# Mutating a minibinder against a Nudix hydrolase domain

The target is a Nudix hydrolase domain-containing protein from Fusobacteriaceae.

Target sequence: MDIKLHRICERNRKYAVIIASEEGELLLVRHADRSTWEVPGGHHEEGETILETAERELYEETGALEYKLKHLCDYSVGIGSEVNFGGLFRAEITKRGPLPASEITEVQRFSELPPIEEMTYGRIQHQLMKLIEEEKEWIAEK

Starting minibinder: MMSPEEAAEQAAEQILEAARELERRNGDDSRETVDLIRFLLHIVARFFDDHGRGEIDKVSIEVED

Co-folded model of the target and the binder:
């Protein structure tokens, strides 16, 4: 699998991923049929820009009503001969309403990451945290 | 083919290398670097979850100039 971080330019994007926070705390979401936390995001739909995708997914998954949204970069994921692009966003949420009807049943703020068994991707994060403790400089505790 | 544990370690090394490159480029504000690293964690971990207990290929990560 080949991952690349790209400068923003004109391109088709299949996904938006949003690193969302509220009052300096990370927002994670949980699907109705899963027990683990994950980062907000979803598929681009016809007739919208990738920014509109990010705004729609942010509302649908967190109930965000007022926020600042920044397109940080693009990314690509290549598997075999297939390459798909997505947009990576940051959201600073200042007001949330109730969750709209969706597959997301819960949203929660975290001052630190949940226990690894509660993260959708906890195994890889645990290995990374072990390696990062040797490097310490690049992960701020905040 | 690598074991899931070997593949996770190899992927972790790739994310750390990308993190060091991002720190060199961003130079000052750790927040953007942290956001990008959290994203890389998310994508890599999702790939491993999608493949479950199967065979896992190498992960390569590149930051475009």
């Amino acid at each position: 699998m080949d991952i690349k971080l790209h400068r923003i330019c004109e391109r088709n994007r299949k996904y938006a991923v949003i690193i969302a926070s509220e009052e300096g705390e990370l927002l994670l979401v949980r699907h109705a049929d899963r027990s683990t936390w994950e980062v907000p995001g979803g598929h681009h739909e016809e007739g919208e820009t990738i920014l509109e995708t990010a705004e729609r997914e942010l509302y649908e998954e967190t109930g965000a009503l007022e926020y600042k949204l920044k397109h940080l970069c693009d990314y690509s994921v290549g598997i075999g001969s297939e390459v798909n692009f997505g947009g990576l966003f940051r959201a600073e949420i200042t007001k949330r309403g109730p969750l709209p009807a969706s597959e997301i049943t819960e949203v929660q703020r975290f001052s630190e990451l949940p226990p690894i068994e509660e993260m959708t991707y906890g195994r890889i994060q645990h290995q990374l945290m072990k390696l990062i403790e040797e490097e310490k400089e690049w992960i701020a505790e905040k | 083919m690598m074991s899931p544990e070997e593949a996770a370690e190899q992927a972790a090394e790739q994310i750390l290398e990308a993190a060091r490159e991002l720190e060199r480029r961003n130079g000052d504000d750790s927040r953007e670097t942290v956001d990008l690293i959290r994203f890389l964690l998310h994508i890599v971990a999702r790939f491993f979850d999608d493949h479950g207990r199967g065979e896992i290929d190498k992960v390569s990560i590149e930051v475009e100039d």

All structures here are modeled, and every effect on binding is a prediction rather than a measurement.

## 1. L41S

With L41S, predicted binding is weaker than for the starting design. L41, in the binder's second helix, rests against L128 in a target helix. Serine still reaches L128, but it is small and polar, so it probably covers that hydrophobic side chain less well. The starting sequence remains the working design.

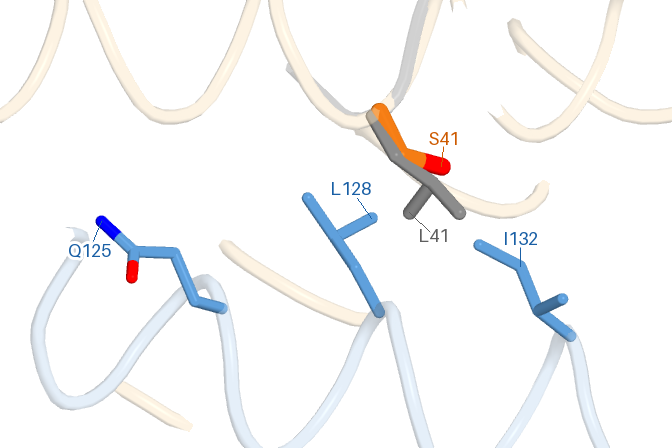
L41S with target Q125, L128 and I132, showing the old side chain in gray, the new one in orange and target residues in blue. Only one of the repeated predictions is pictured each time, with dashes for its possible hydrogen bonds; the text counts only contacts that most of the models share.

## 2. N26R

N26R lowers predicted affinity and is dropped. The asparagine, in the binder's first helix, has no lasting contact with the target, and the longer arginine only grazes target L72, a poor partner for a charge. Binder F47 gains a contact with target V77. These small changes do not explain the loss.

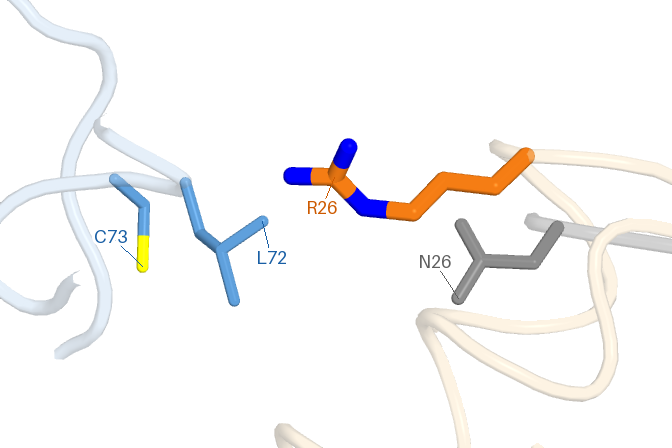
N26R beside target L72 and C73.

## 3. L16W/F39W

The L16W/F39W variant is predicted to bind much more weakly and is discarded. In the working design, first-helix L16 touches target I132, while second-helix F39 sits among target L5, V17, Y75 and L88. The variant cannot be placed reliably on the target, so its contacts are unknown. Tryptophan may be too bulky at either site, but the two mutations cannot be separated.

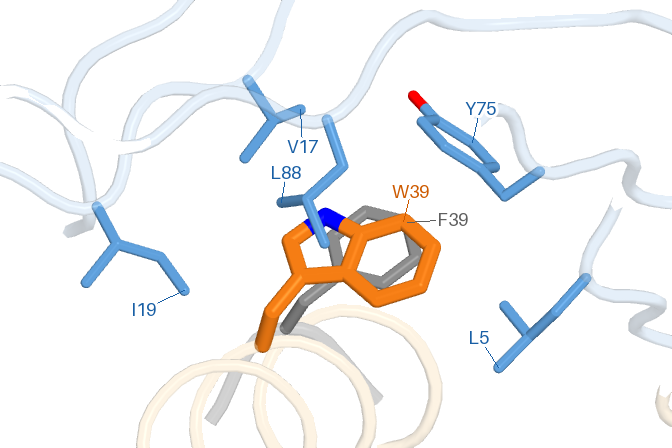
F39W among target L5, V17, I19, Y75 and L88.

## 4. F39Y

F39Y makes predicted binding much weaker, and the modeled complex becomes uncertain. Tyrosine adds only a hydroxyl to the ring that lies against target L5, V17, Y75 and L88. That largely nonpolar pocket may lack either the room or a hydrogen-bond partner for it. The working design keeps F39.

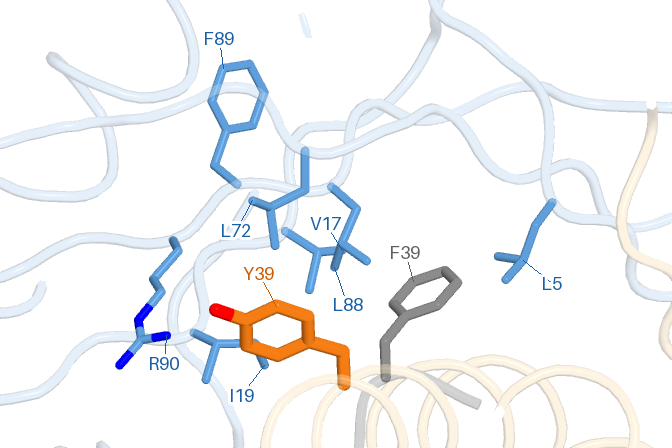
F39Y with target L5, V17, I19, L72, L88, F89 and R90.

## 5. S30L

Predicted affinity is essentially unchanged by S30L. Neither serine nor leucine at this binder loop position holds a contact with the target, so the extra hydrophobic surface seems to go unused. Elsewhere, binder R20 meets target W138, and binder R25 approaches the like-charged target R7. The mutation is not kept.

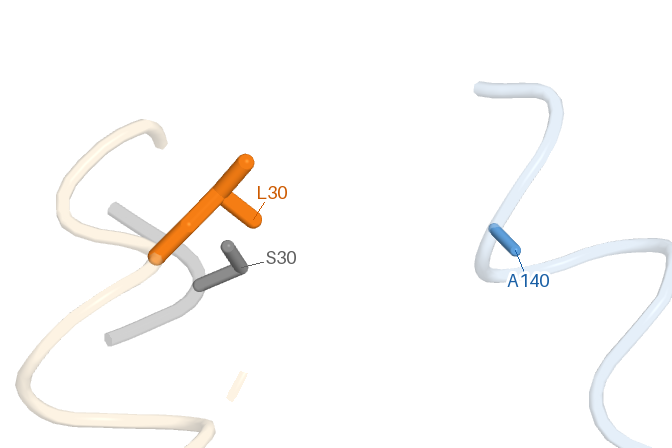
S30L shown with target A140.

## 6. A12M/F48Y

A12M/F48Y leaves predicted binding about level. In the first helix, A12 touches target L131, and methionine extends to I132 as well. However, binder L16 loses its own contact with I132, so the gain may simply be an exchange. In the second helix, Y48 meets target I124 as F48 does. Neither mutation is carried forward.

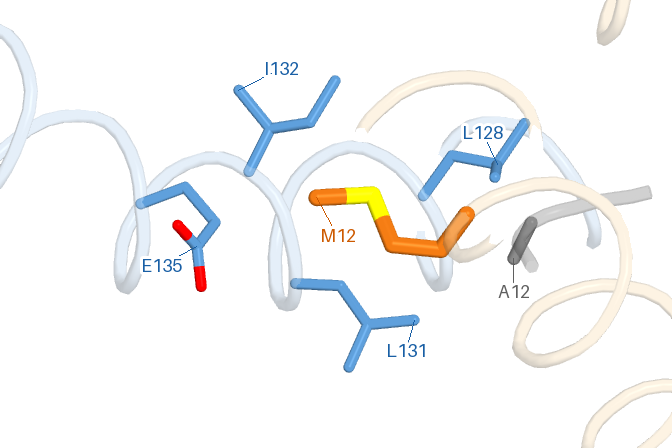
A12M next to target L128, L131, I132 and E135.

## 7. L36M/A45M

The L36M/A45M variant is predicted to bind more tightly and becomes the working design. Both sites are in the second helix. L36 only brushes target C73 and L88, whereas M36 settles against L5, L72 and C73. A45 reaches just target Y121, while M45 also meets Q125, L128 and M129. Long, flexible methionines plausibly fill space left open before, though neither can be credited alone.

Nearby, binder R46 and D49 lose touch with target Y121. Binder P4 and A8 gain contacts with target I124 and L128, respectively, and binder E5 forms a salt bridge with target R123.

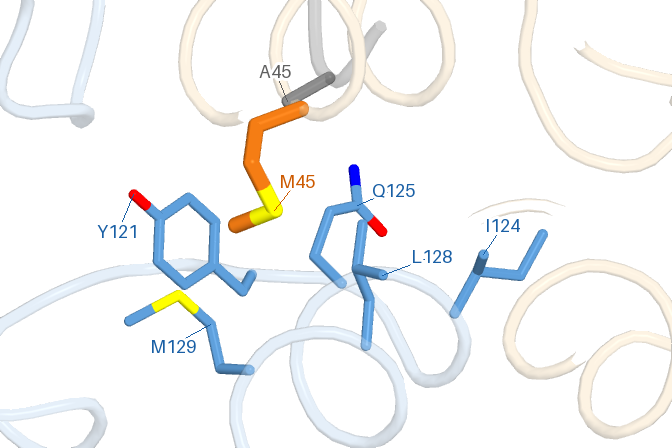
A45M among target Y121, I124, Q125, L128 and M129.

## 8. A8L/S60T

A8L/S60T gives about the same predicted affinity as the working design and is set aside. First-helix A8 contacts target I124, Q127 and L128, and the larger leucine keeps only I124 and L128. In the binder's strand, T60 preserves the backbone hydrogen bonds of S60 to target M1 and I3 and adds a hydrogen bond to D2. Small gains and losses elsewhere may cancel out.

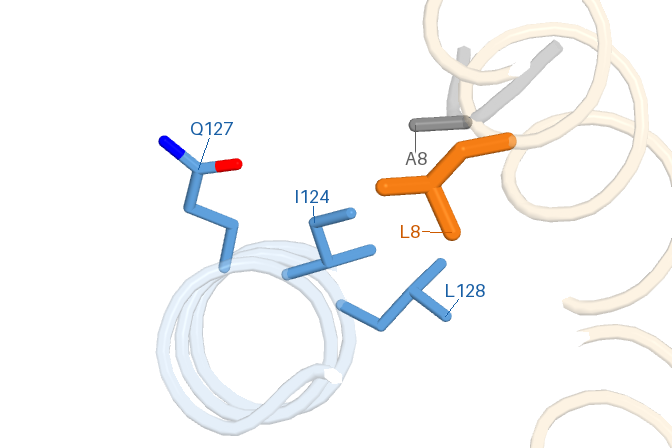
A8L against target I124, Q127 and L128.

## 9. A12H/R38M

For A12H/R38M, predicted binding is much weaker, and the variant is rejected. H12 extends alanine's contact with target L131 to I132 and E135. Second-helix R38 hardly reaches target L26, while M38 lies against L26 and L113. Meanwhile, binder E5 loses its salt bridge to target R123, and binder M36 leaves target L5. A polar ring among hydrophobic residues or the loss of arginine's charge could be costly, but the contacts do not settle which matters.

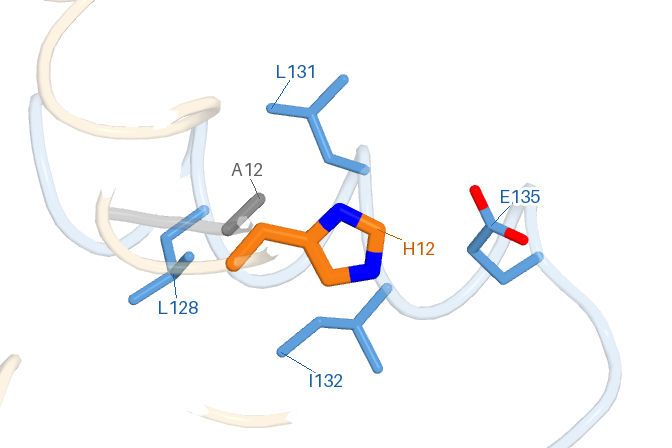
A12H next to target L128, L131, I132 and E135.

## 10. R31K/R38L

Predicted affinity is lower with R31K/R38L, so both arginines stay. Second-helix R31 hydrogen-bonds to target S21 and forms a salt bridge with E92, despite lying near the like-charged R90. The shorter lysine retains only a faint contact with S21. Binder E32 also loses its salt bridge to target K70.

L38 adds contacts with target V39 and L113 and lies more closely against L26. Losing the polar network may outweigh this, although both variants that replace R38 with a hydrophobic residue are predicted to bind more weakly, so that change could contribute too.

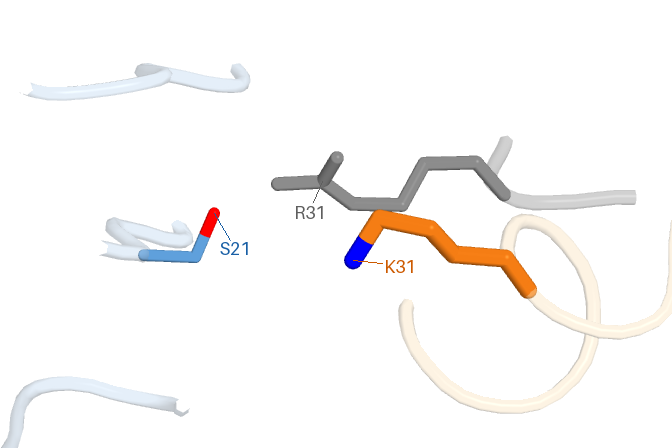
R31K near target S21, with the old binder superimposed on the new pose.

## 11. D28F/D57I

D28F/D57I is predicted to bind far more weakly and is not kept. Both mutations replace a binder loop aspartate with a hydrophobic residue. D28 has no persistent target contact, and F28 merely skims target L72. Position 57 stays at the fringe of target M1. Elsewhere, binder F39 loses target L5, and binder D49 loses a salt bridge to target R34. Exposed hydrophobic groups may unsettle the loops, but the local contacts hardly account for so large a drop.

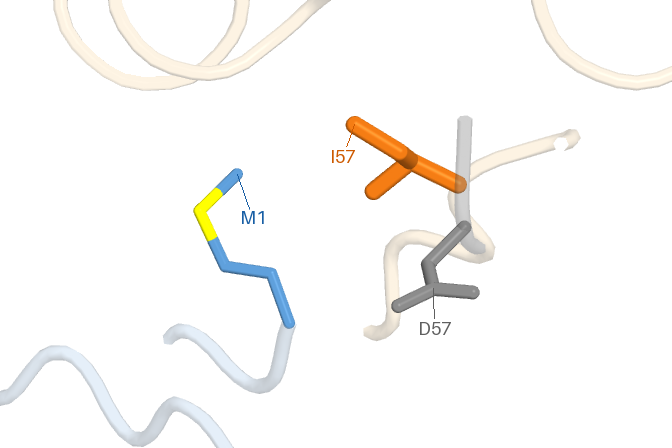
D57I beside target M1.

## 12. D35R/F47M

With D35R/F47M, predicted affinity falls sharply, and the variant is dropped. In the second helix, D35 touches target I19 and forms a salt bridge with R90, while F47 rests on target M1. No dependable complex emerges for the variant. Arginine at 35 would turn attraction to R90 into repulsion, a plausible cause, though F47M may share responsibility.

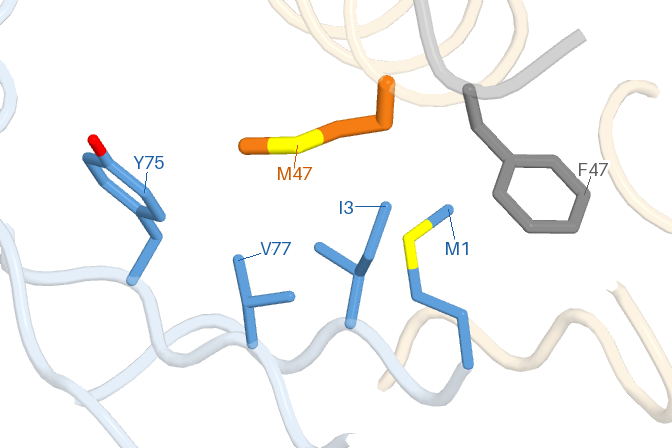
F47M with target M1, I3, Y75 and V77.

## 13. L40Y/V59M

L40Y/V59M yields much weaker predicted binding and is discarded. Second-helix L40 contacts target L5, and V59 in the binder's strand contacts target M1, so both lie along the target's N-terminal strand. The variant's position on the target is unresolved. Larger side chains may crowd this junction, and replacing valine also removes a residue well suited to strands.

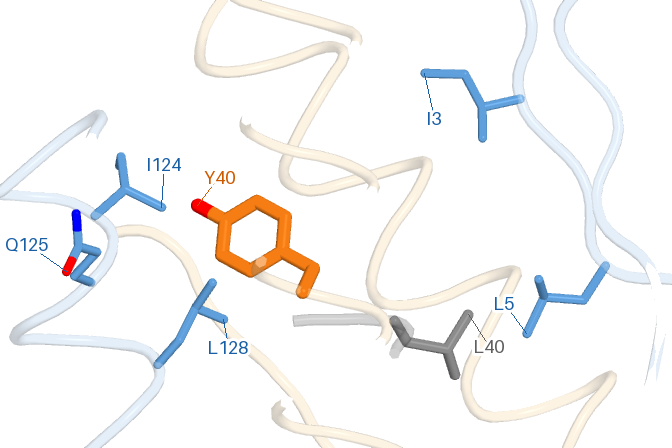
L40Y among target I3, L5, I124, Q125 and L128.

## 14. F39Y

F39Y, now made alongside M36 and M45, is again predicted to bind much more weakly. As before, no trustworthy arrangement replaces the one in which F39 meets target L5, V17, Y75 and L88. The same result in both backgrounds supports the inference that this pocket disfavors the hydroxyl. F39 stays.

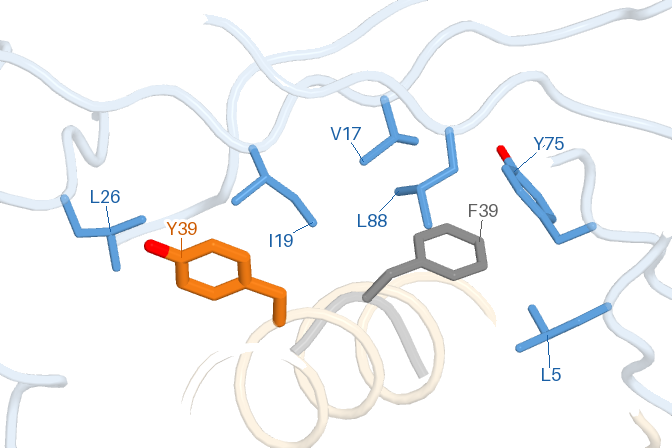
F39Y with target L5, V17, I19, L26, Y75 and L88.

## 15. I61F

Predicted affinity is far lower for I61F. I61 lies against target I3, between binder S60 and E62, whose backbones hydrogen-bond to the target's N-terminal strand. With phenylalanine, the docking is too uncertain to read contacts from. Branched isoleucine favors strand geometry, and a broad ring may disrupt the close fit of the paired strands. The working design retains I61.

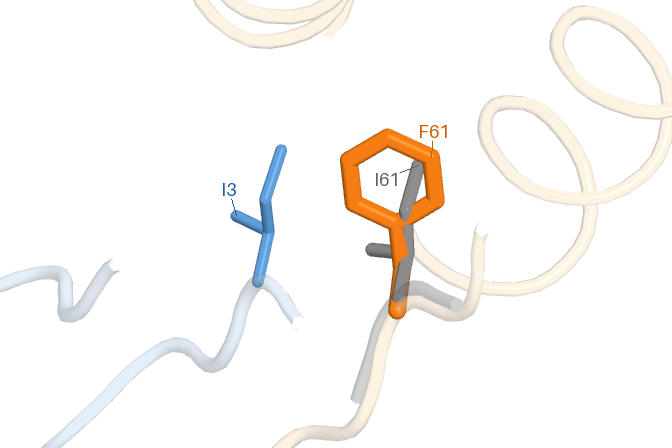
I61F beside target I3.

## 16. F39R/D65G

The F39R/D65G variant has much weaker predicted binding and is rejected. Its complex cannot be modeled with confidence. Arginine would bring a charge into the pocket of target L5, V17, Y75 and L88, consistent with the poor results for other replacements of F39. The binder's terminal D65 hydrogen-bonds to target R7 through its backbone, which glycine could in principle still do. F39R is the likelier cause, though it is not isolated.

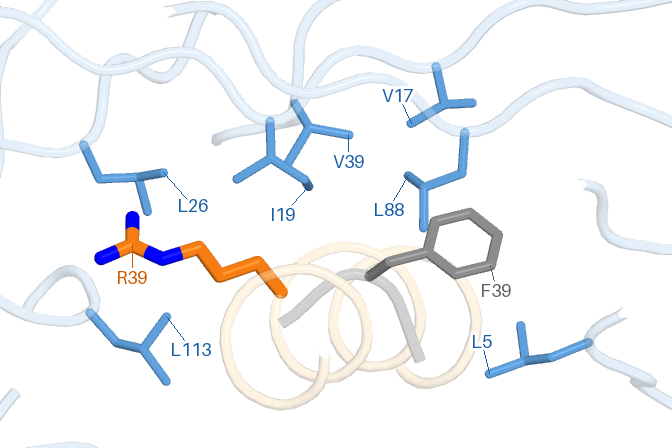
F39R with target L5, V17, I19, L26, V39, L88 and L113, the variant superimposed on the earlier design's pose.

## 17. I15L/L41G

I15L/L41G greatly reduces predicted affinity and is not carried forward. First-helix I15 contacts target L128 and I132, and second-helix L41 contacts L128 and M129. The variant finds no well-defined binding position. Glycine removes the side chain at 41 and tends to destabilize helices, which fits the loss seen with L41S. The subtler change of shape at 15 may also matter.

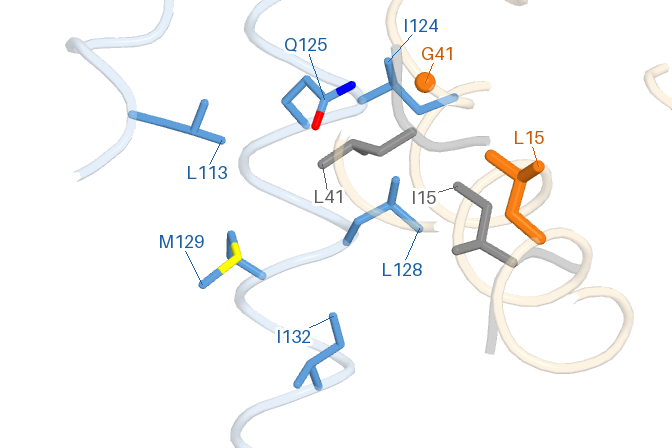
L41G and I15L with target L113, I124, Q125, L128, M129 and I132.

## 18. P4Q/E62M

Predicted binding is weaker with P4Q/E62M, and the working design stands. In the first helix, Q4 touches target I124 as proline does. In the strand, M62 keeps the backbone hydrogen bonds to target I3 and L5 and the contact with K4, but lacks glutamate's complementary charge. Binder A8, L40 and F48 lose contacts with target L128, L5 and Q125, respectively. Either the lost charge or this looser fit could be responsible.

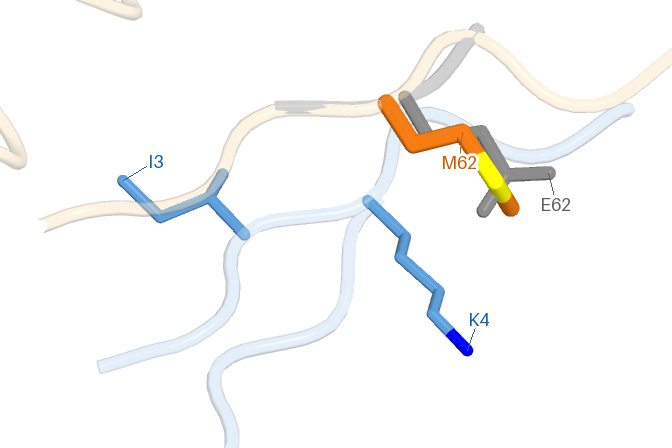
E62M beside target I3 and K4.

## 19. I56M

I56M raises predicted affinity and is kept. I56, in the loop before the binder's strand, touches target I124, whereas methionine has no sustained target contact. Binder I37 gains target I132, and binder M45 gains target M119. Binder P4 loses target I124, and binder A8 loses target Q127 and L128. The helices may be settling differently, but the contacts offer no clear explanation for the gain.

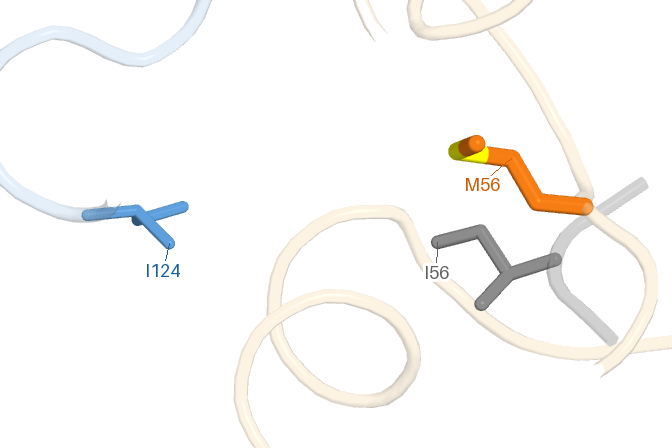
I56M near target I124.

## The final design

The best design carries L36M/A45M/I56M. Its predicted binding is much stronger than that of the starting design, and its interface is modeled with confidence.

Final sequence: MMSPEEAAEQAAEQILEAARELERRNGDDSRETVDMIRFLLHIVMRFFDDHGRGEMDKVSIEVED

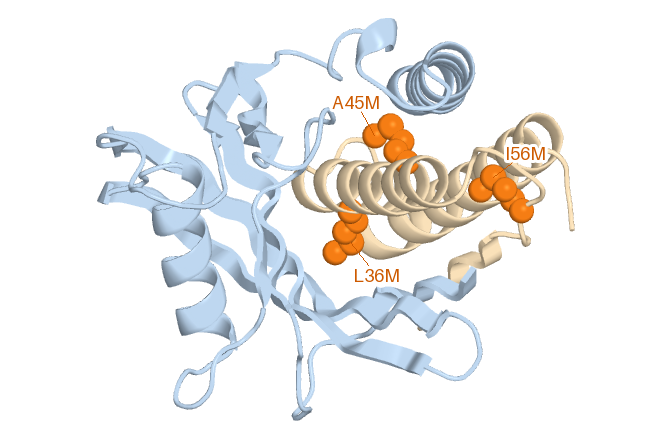
The whole final complex, with the target in pale blue, the binder in pale orange and side chains that differ from the start as orange spheres.

## What this target wants from a binder

The predictions favor a binder strand paired with the target's N-terminal strand, next to a helix with closely fitted hydrophobic side chains. Binder K58, S60, E62 and E64 supply backbone hydrogen bonds along target M1, I3 and L5, with isoleucine preferred over phenylalanine at 61. On the second helix, phenylalanine at 39 suits the pocket of target L5, V17, Y75 and L88, and leucine at 41 covers target L128. Methionines at 36 and 45 are favored as a pair, ending up against target L72 and C73, and M119 and Q125, respectively. Methionine is also favored at 56, for unclear reasons.

Around this core, the models support keeping complementary charges: binder R31 with target E92, D35 with target R90 and E62 with target K4. That evidence comes from paired mutations and is less direct. The first helix rests on target I124, L131, I132 and E135, where enlarging binder A8 or A12 brings no predicted gain in the combinations tried.

The predictions argue against polar, charged or bulkier residues at 39, small residues at 41 and extra bulk where the strands meet. Hydrophobic replacements at binder 28, 30, 38 and 57 show no benefit in these variants, even where they add contacts with the target.